Designing a nanobody against Endozoicomonas glutaredoxin

The surface this nanobody covers on glutaredoxin from Endozoicomonas is a stretch of beta strand and the loops and helices around it, with both aromatic and charged side chains. Nothing here has been tested at the bench: structures and effects on binding all come from computation.

Target sequence: MFKLKTVMLFLLALFVYQKWDLINNYFNPPPDFSVQHGGKVILYSAEWCGYCKETRKLLEHQNIPFYEYDIEKSAEGFKQFKRLKGKGVPLVFIGGEVVRGYDPSQILRLANEH

Starting nanobody: QVQLQESGGGLVQAGGSLRVSCAASGRSISEYAMAWFRQAPGKEREFLAAMASERFPSYGDSVRGRFTISRDYAKNSVDLQLDGLRPEDTAVYYCAAGPKFSLSPDPDRYDYWGQGTQVTVSS

Folding the sequences together gives this model.
């Protein structure tokens, strides 16, 4: 039989582990590179990236202004991408949050909140 | 099809100012993202500034605080004010137009280009 306090400590530890990215982002928010672009959405992309093309089409169709860095052509874009802990493209900075990969529903939600 | 024509280039002394202008014809500048680039001999085309139909421009790091992009809808033109000029600002200055909501420092993202205007800064 497990002690109630031991089980509760395990569940708390699992919760902190599972939610670590949210907790860390709250105390260490990602840098806001949109300030130098008037608060625009920033798209980090690469030329070979098919989902980057789909993300671009989504933003254009929704009349959402954006600034696009190709992380293979732009040293500044690559530096920002690494600072945002980017692991793949597309990566979208919108409304103070980082959307990783192709996620049209999250892009549209964040565009409507901001 | 939009057609772009740059003007206002010339010779200026270091520390001086110059205003280059991009007149658009065929279509309104409100239908495009408008950008300025420059290219010095033997160098890649360098992004200077871009402006969509909204009021918030983007600037390249090397020119932030010295160059100012603006639009004139009555003249259907986009201007770049060049202040604090240095000899290393000597280049051909190009106007470009691309998709209305898409700004980028990558020249490949812009579909229409002018022929350029030469800016020469003497020491």
């Amino acid at each position: 039989m497990f002690k109630l306090k031991t089980v509760m400590l395990f569940l708390l530890a699992l919760f902190v582990y599972q939610k670590w990215d949210l907790i860390n982002n709250y105390f260490n928010p990602p840098p806001d590179f949109s300030v130098q672009h008037g608060g625009k959405v920033i798209l980090y992309s690469a030329e070979w990236c098919g989902y980057c093309k789909e993300t671009r089409k989504l933003l254009e169709h929704q009349n959402i202004p954006f600034y696009e860095y190709d992380i293979e052509k732009s040293a500044e874009g690559f530096k920002q991408f690494k600072r945002l802990k980017g692991k793949g493209v597309p990566l979208v900075f919108i409304g103070g949050e980082v959307v990783r990969g192709y996620d049209p529903s999250q892009i549209l939600r964040l565009a409507n909140e901001h | 099809q939009v057609q772009l024509q740059e003007s206002g280039g010339g010779l200026v002394q270091a520390g001086g100012s110059l205003r280059v202008s991009c007149a658009a014809s065929g279509r309104s500048i409100s239908e495009y993202a408008m950008a300025w680039f420059r290219q010095a001999p033997g160098k890649e085309r360098e992004f200077l500034a871009a402006m969509a139909s909204e009021r918030f421009p983007s600037y390249g790091d090397s020119v932030r605080g010295r160059f100012t992009i603006s639009r004139d809808y009555a003249k259907n033109s986009v201007d770049l004010q060049l202040d604090g000029l240095r000899p290393e600002d000597t280049a051909v200055y190009y106007c470009a137009a691309g998709p209305k909501f898409s700004l980028s420092p990558d020249p490949d993202r812009y579909d229409y280009w002018g022929q350029g205007t030469q800016v020469t800064v003497s020491s």

Residues are numbered sequentially along each chain, not by an antibody scheme. Edits are always to the nanobody, in its binding loops CDR2 and CDR3. Each round is made on, and compared with, the current lead, initially the starting design.

Round 1. What happens with Phe56Leu and Ser58Ala in CDR2, plus Asp108Leu in CDR3? Prediction: The set is expected to hurt badly. In the current lead, Phe56 rests on the target's Gly38, Ser58 hydrogen-bonds to its His37, and Asp108 forms a salt bridge with its Lys73. Alanine and leucine cannot supply those polar links, and the variant has no reliable placement, though no single edit can be blamed.

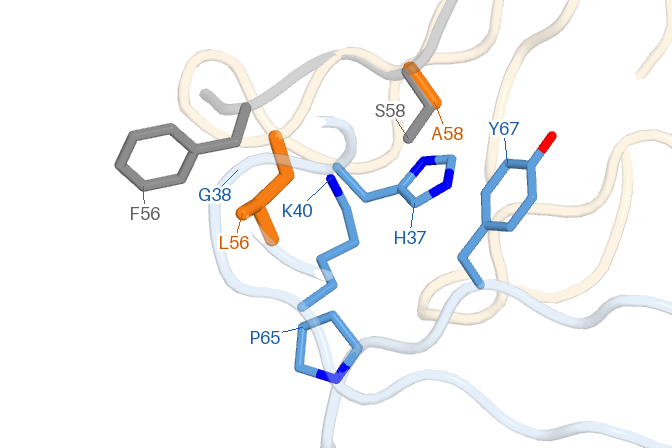
Phe56Leu and Ser58Ala overlaid on the earlier pose near His37, Gly38 and Lys40, with old side chains gray, new ones orange and target residues blue. The close-ups each come from a single predicted structure, whose polar contacts are dashed; the text goes by what most predictions agree on, which may be fewer bonds.

Round 2. How does Ser104Phe in CDR3 fare? Prediction: It is expected to hurt severely. Ser104 hydrogen-bonds to the backbone of the target's strand residue Glu68. Phenylalanine has no hydroxyl and is much bulkier, which may be why no clear binding arrangement emerges.

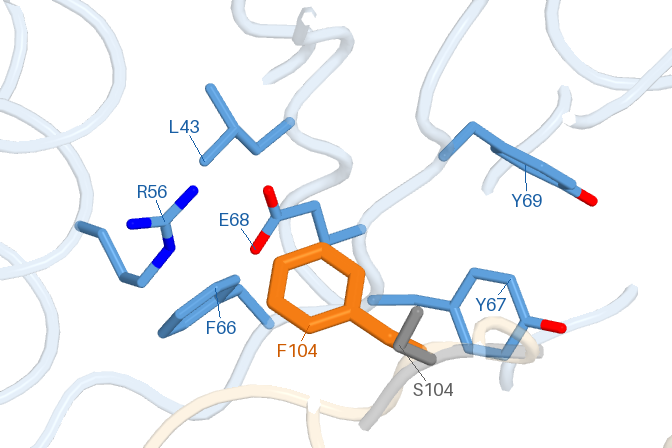
Ser104Phe overlaid on the earlier pose near the target's Arg56, Tyr67 and Glu68.

Round 3. What about Pro105Val in CDR3? Prediction: Expect it to hurt a great deal. Pro105 lies against the target's Tyr67 and Tyr69. Valine is also small and nonpolar, yet the complex becomes uncertain, perhaps because it gives up proline's rigidity without adding a polar side-chain contact.

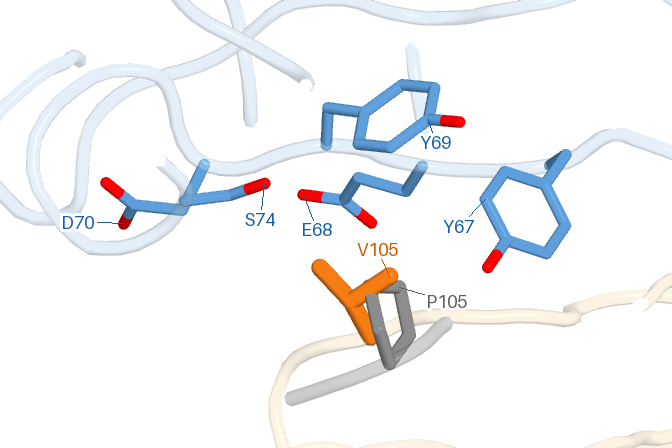
Pro105Val beside the target's Tyr67, Tyr69 and Ser74.

Round 4. What follows from Ser102Ala, Ser104Ala and Asp106Thr, all in CDR3? Prediction: Together they are expected to hurt greatly. In the current lead, Ser102 touches the target's Phe66, Ser104 bonds to its Glu68, and Asp106 pairs with its Lys73 while lying near the like-charged Asp70. The variant finds no convincing fit; lost polar contacts are a plausible cause.

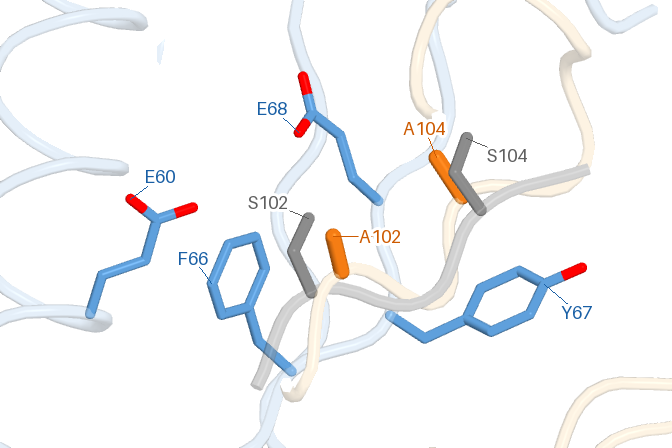
Ser102Ala and Ser104Ala overlaid on the earlier pose near the target's Phe66 and Glu68.

Round 5. How do Glu54Leu in CDR2 and Pro99Leu and Leu103Gln in CDR3 work out? Prediction: They are expected to hurt by a wide margin. Leu54 and Leu99 settle against the target's Pro65 and Glu60, where their predecessors made little contact. Gln103 keeps the backbone bonds to the target's Phe66 and Glu68 but loses leucine's contact with Lys40. A polar group may suit this spot beside the target's Tyr67 poorly, though the contacts do not fully explain the drop.

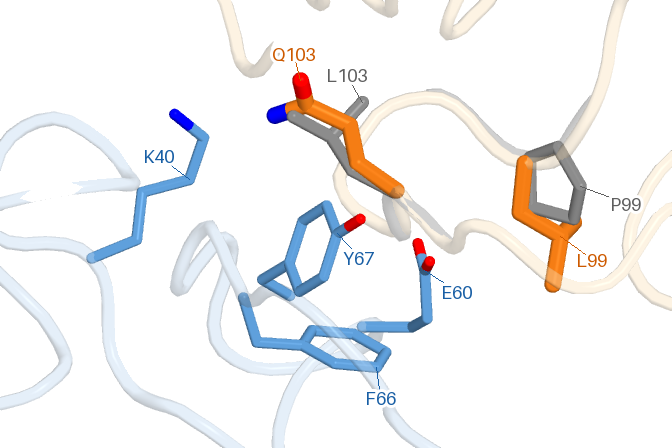
Leu103Gln and Pro99Leu with the target's Lys40, Glu60, Phe66 and Tyr67.

Round 6. What do Pro99Tyr, Ser104Asp and Pro105His do in CDR3? Prediction: This combination is expected to hurt heavily. Pro99 only grazes the target's Glu60, but the other edits replace side chains that engage the strand. No dependable complex results. Possibly two lost prolines loosen the loop, or Asp104 repels the target's Glu68.

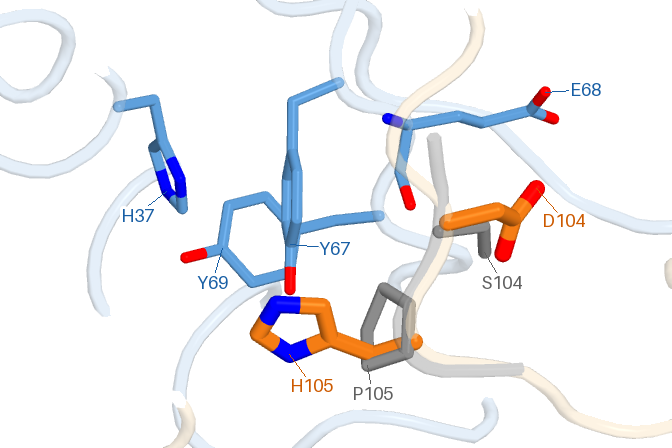
Ser104Asp and Pro105His overlaid on the earlier pose near the target's Tyr67, Glu68 and Tyr69.

Round 7. What is the effect of Ser104Arg in CDR3? Prediction: On its own, it is expected to hurt sharply. Arginine could in principle pair with the target's Glu68, but the nanobody's position becomes unclear. Taken with Ser104Phe, this suggests that the site needs serine's compact hydrogen bond to the backbone.

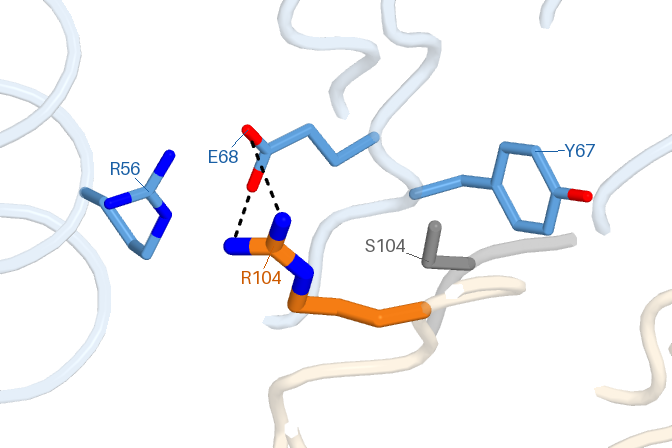
Ser104Arg with the target's Arg56, Tyr67 and Glu68.

Round 8. And Asp106Tyr in CDR3? Prediction: Tyrosine is expected to hurt considerably. It removes both the salt bridge to the target's Lys73 and the charge clash with its Asp70, and no trustworthy placement remains. The large ring may fit poorly beside this charged loop.

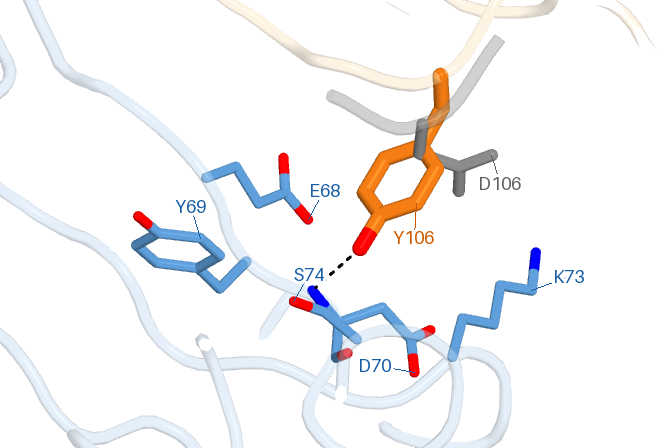
Asp106Tyr near the target's Asp70, Lys73 and Ser74.

Round 9. What comes of Glu54Lys and Ser58Met in CDR2 with Pro105Lys in CDR3? Prediction: The trio is expected to hurt markedly. Glu54 has no lasting target contact, but Met58 lacks the hydroxyl that bonds to the target's His37, and Lys105 puts a long, positive side chain where proline met two tyrosines. Either could explain why the complex is left unresolved.

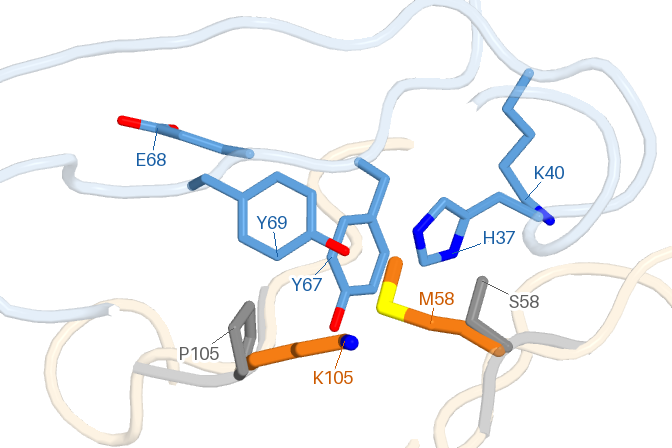
Ser58Met and Pro105Lys overlaid on the earlier pose near the target's His37, Tyr67 and Tyr69.

Round 10. What happens with Pro57Ile in CDR2 and Phe101Tyr and Pro105Asp in CDR3? Prediction: These edits are expected to help, and all three enter the current lead. Asp105 still touches the target's Tyr69 and adds a hydrogen bond to its Ser74, plus a backbone bond to its Tyr67. Tyr101 keeps phenylalanine's contacts with the target's Asn63, Pro65 and Phe66 but loses Ile64, while Ile57, like the proline, merely brushes the surface.

Nearby, the nanobody's Phe56 shifts from the target's Gly38 onto Lys40 and Pro65, and Arg55 takes over its backbone bond to Lys40. Framework residue Phe47 leaves the target's Tyr67. The new hydrogen bonds may contribute, but no edit is isolated.

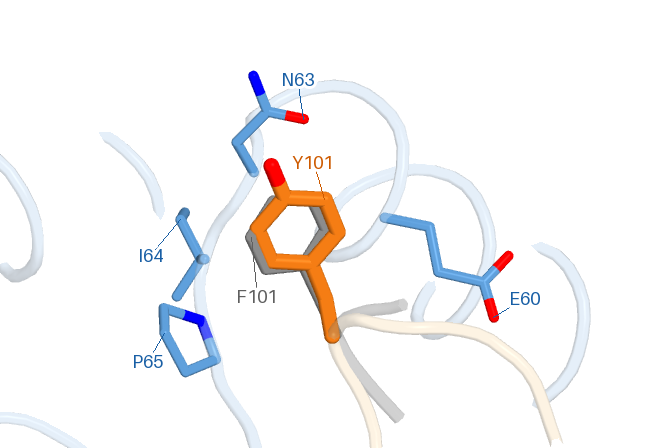
Phe101Tyr beside the target's Asn63, Ile64 and Pro65.

Round 11. How do Phe56Tyr in CDR2 and Ser102Val and Ser104Phe in CDR3 fare? Prediction: Expect them to hurt badly. In the current lead, Phe56 nestles among the target's His37, Lys40, Pro65, Phe66 and Tyr67, and the two serines meet the strand. All three side chains grow, and no clear fit is found. Ser104Phe, damaging alone earlier, may be explanation enough.

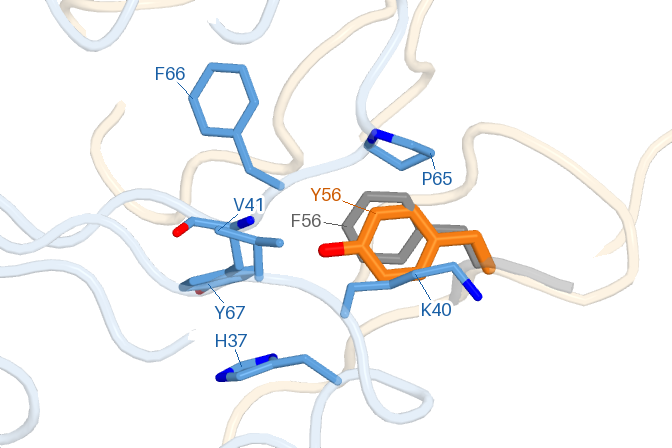
Phe56Tyr overlaid on the earlier pose among the target's His37, Lys40, Pro65 and Tyr67.

Round 12. What about Ser58Ile in CDR2 with Asp108Gln and Arg109Tyr in CDR3? Prediction: They are expected to hurt substantially. Replacing Arg109 removes a positive charge near the target's Arg56, but the other edits give up serine's bond to His37 and the salt bridge to Lys73. Those losses may outweigh any relief, as the placement is no longer reliable.

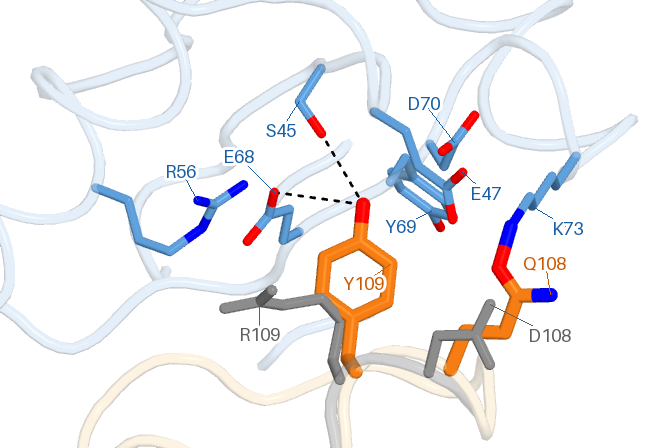
Arg109Tyr and Asp108Gln near the target's Arg56, Glu68 and Lys73.

Round 13. What follows from Arg55Leu and Ile57Phe in CDR2 with Leu103Ala in CDR3? Prediction: The group is expected to hurt severely. Leu55 loses the backbone bond to the target's Lys40, while Phe57 gains one to its Gly38. Ala103 retains the strand bonds and still touches the target's Tyr67, and a few contacts appear elsewhere. Alanine may underfill the space, but the contacts leave the size of the loss unexplained.

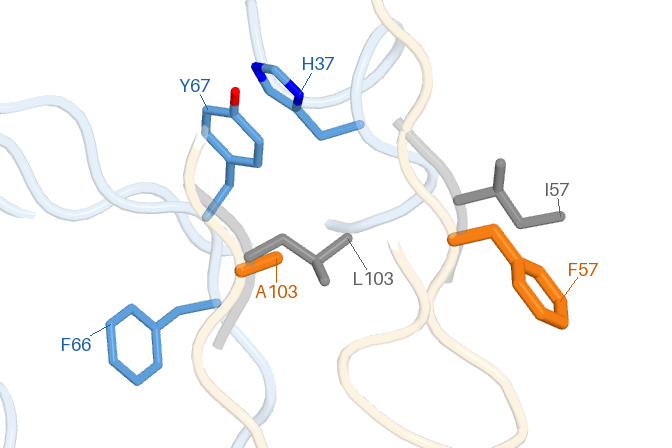
Leu103Ala and Ile57Phe with the target's His37, Phe66 and Tyr67.

Round 14. What does Asp106Asn do in CDR3? Prediction: It is expected to help, and it joins the current lead. Asp106 pairs with the target's Lys73 but sits close to its Asp70; neutral Asn106 only skims both. Easing that repulsion seems worth the lost salt bridge, especially as the nanobody's Asp108 still pairs with Lys73. Tyrosine also removed the charge, so keeping aspartate's size probably matters too.

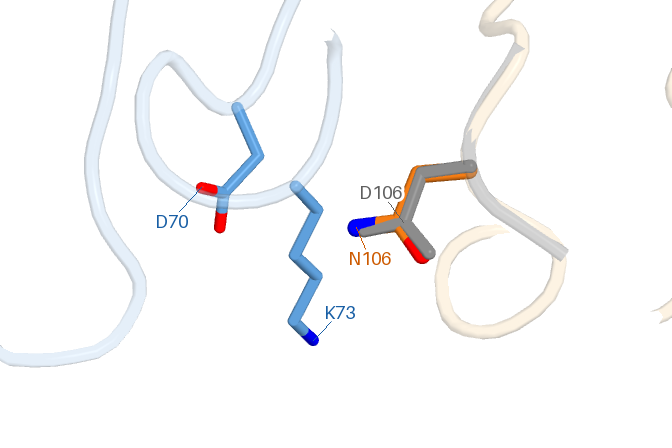
Asp106Asn beside the target's Asp70 and Lys73.

Round 15. How does Leu103Phe in CDR3 work out? Prediction: This edit is expected to hurt greatly. Phe103 keeps leucine's backbone bonds and its contact with the target's Tyr67, which the nanobody's Phe47 now touches again. However, the nanobody's Phe56 loses the target's His37, Phe66 and Tyr67, suggesting that the larger ring crowds it out.

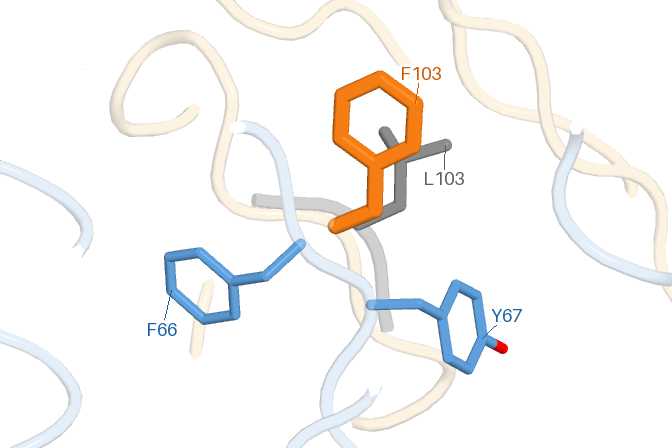
Leu103Phe against the target's Phe66 and Tyr67.

Round 16. What comes of Phe56Asn and Ile57Asn in CDR2 with Ser102Arg in CDR3? Prediction: Together they are expected to hurt heavily. Ile57 makes little contact, but Asn56 removes a well-packed ring and Arg102 brings bulk and charge beside the target's Phe66. Either might account for the lack of a well-defined complex.

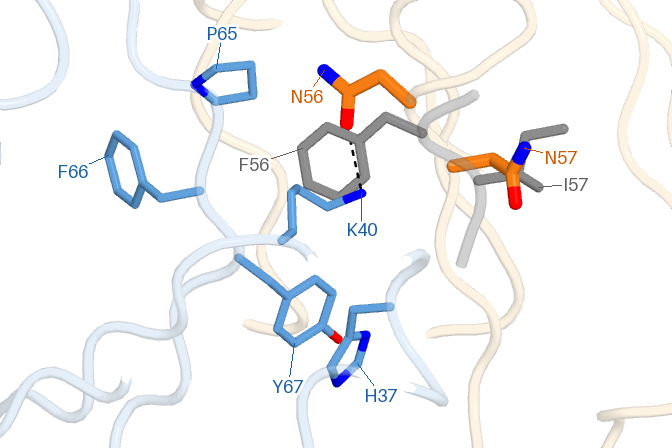
Phe56Asn and Ile57Asn near the target's His37, Lys40, Pro65 and Tyr67.

The best design overall comes from round 14 and carries Pro57Ile, Phe101Tyr, Pro105Asp and Asp106Asn. It is predicted to be far better than the start, with a confidently modelled interface.

Final nanobody: QVQLQESGGGLVQAGGSLRVSCAASGRSISEYAMAWFRQAPGKEREFLAAMASERFISYGDSVRGRFTISRDYAKNSVDLQLDGLRPEDTAVYYCAAGPKYSLSDNPDRYDYWGQGTQVTVSS

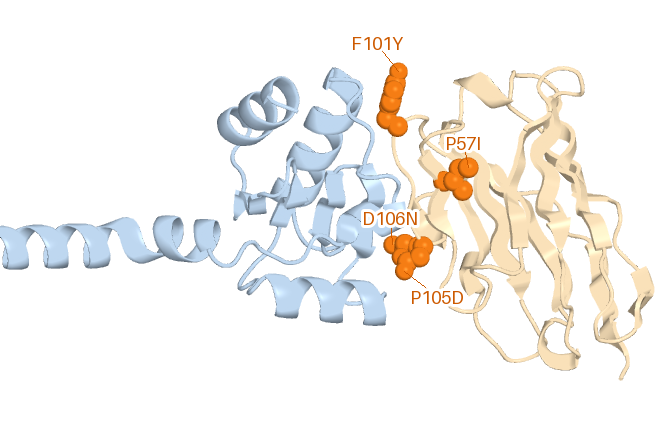
The final complex, with the target pale blue, the nanobody pale orange and the changed side chains as orange spheres.

What does this target want from a binder? The predictions favor a CDR3 that lies along the target's strand from Phe66 to Tyr69, held by backbone bonds from nanobody positions 101, 103 and 105. Single edits support mid-sized, nonpolar leucine at 103, serine at 104 to bond with the target's Glu68, and small, neutral asparagine at 106 near its Asp70.

With less direct evidence, they favor an aromatic ring at 101 over the target's Pro65, a small residue at 102, aspartate at 105 reaching its Ser74, and aspartate at 108 paired with its Lys73. In CDR2, they favor Phe56 packed between the target's Lys40, Pro65 and Tyr67, and Ser58 bonded to its His37.

They argue against bulky side chains at 103, 104 and 106, valine at 105, and negative charge at 106. Extra contacts alone do not ensure better predicted binding.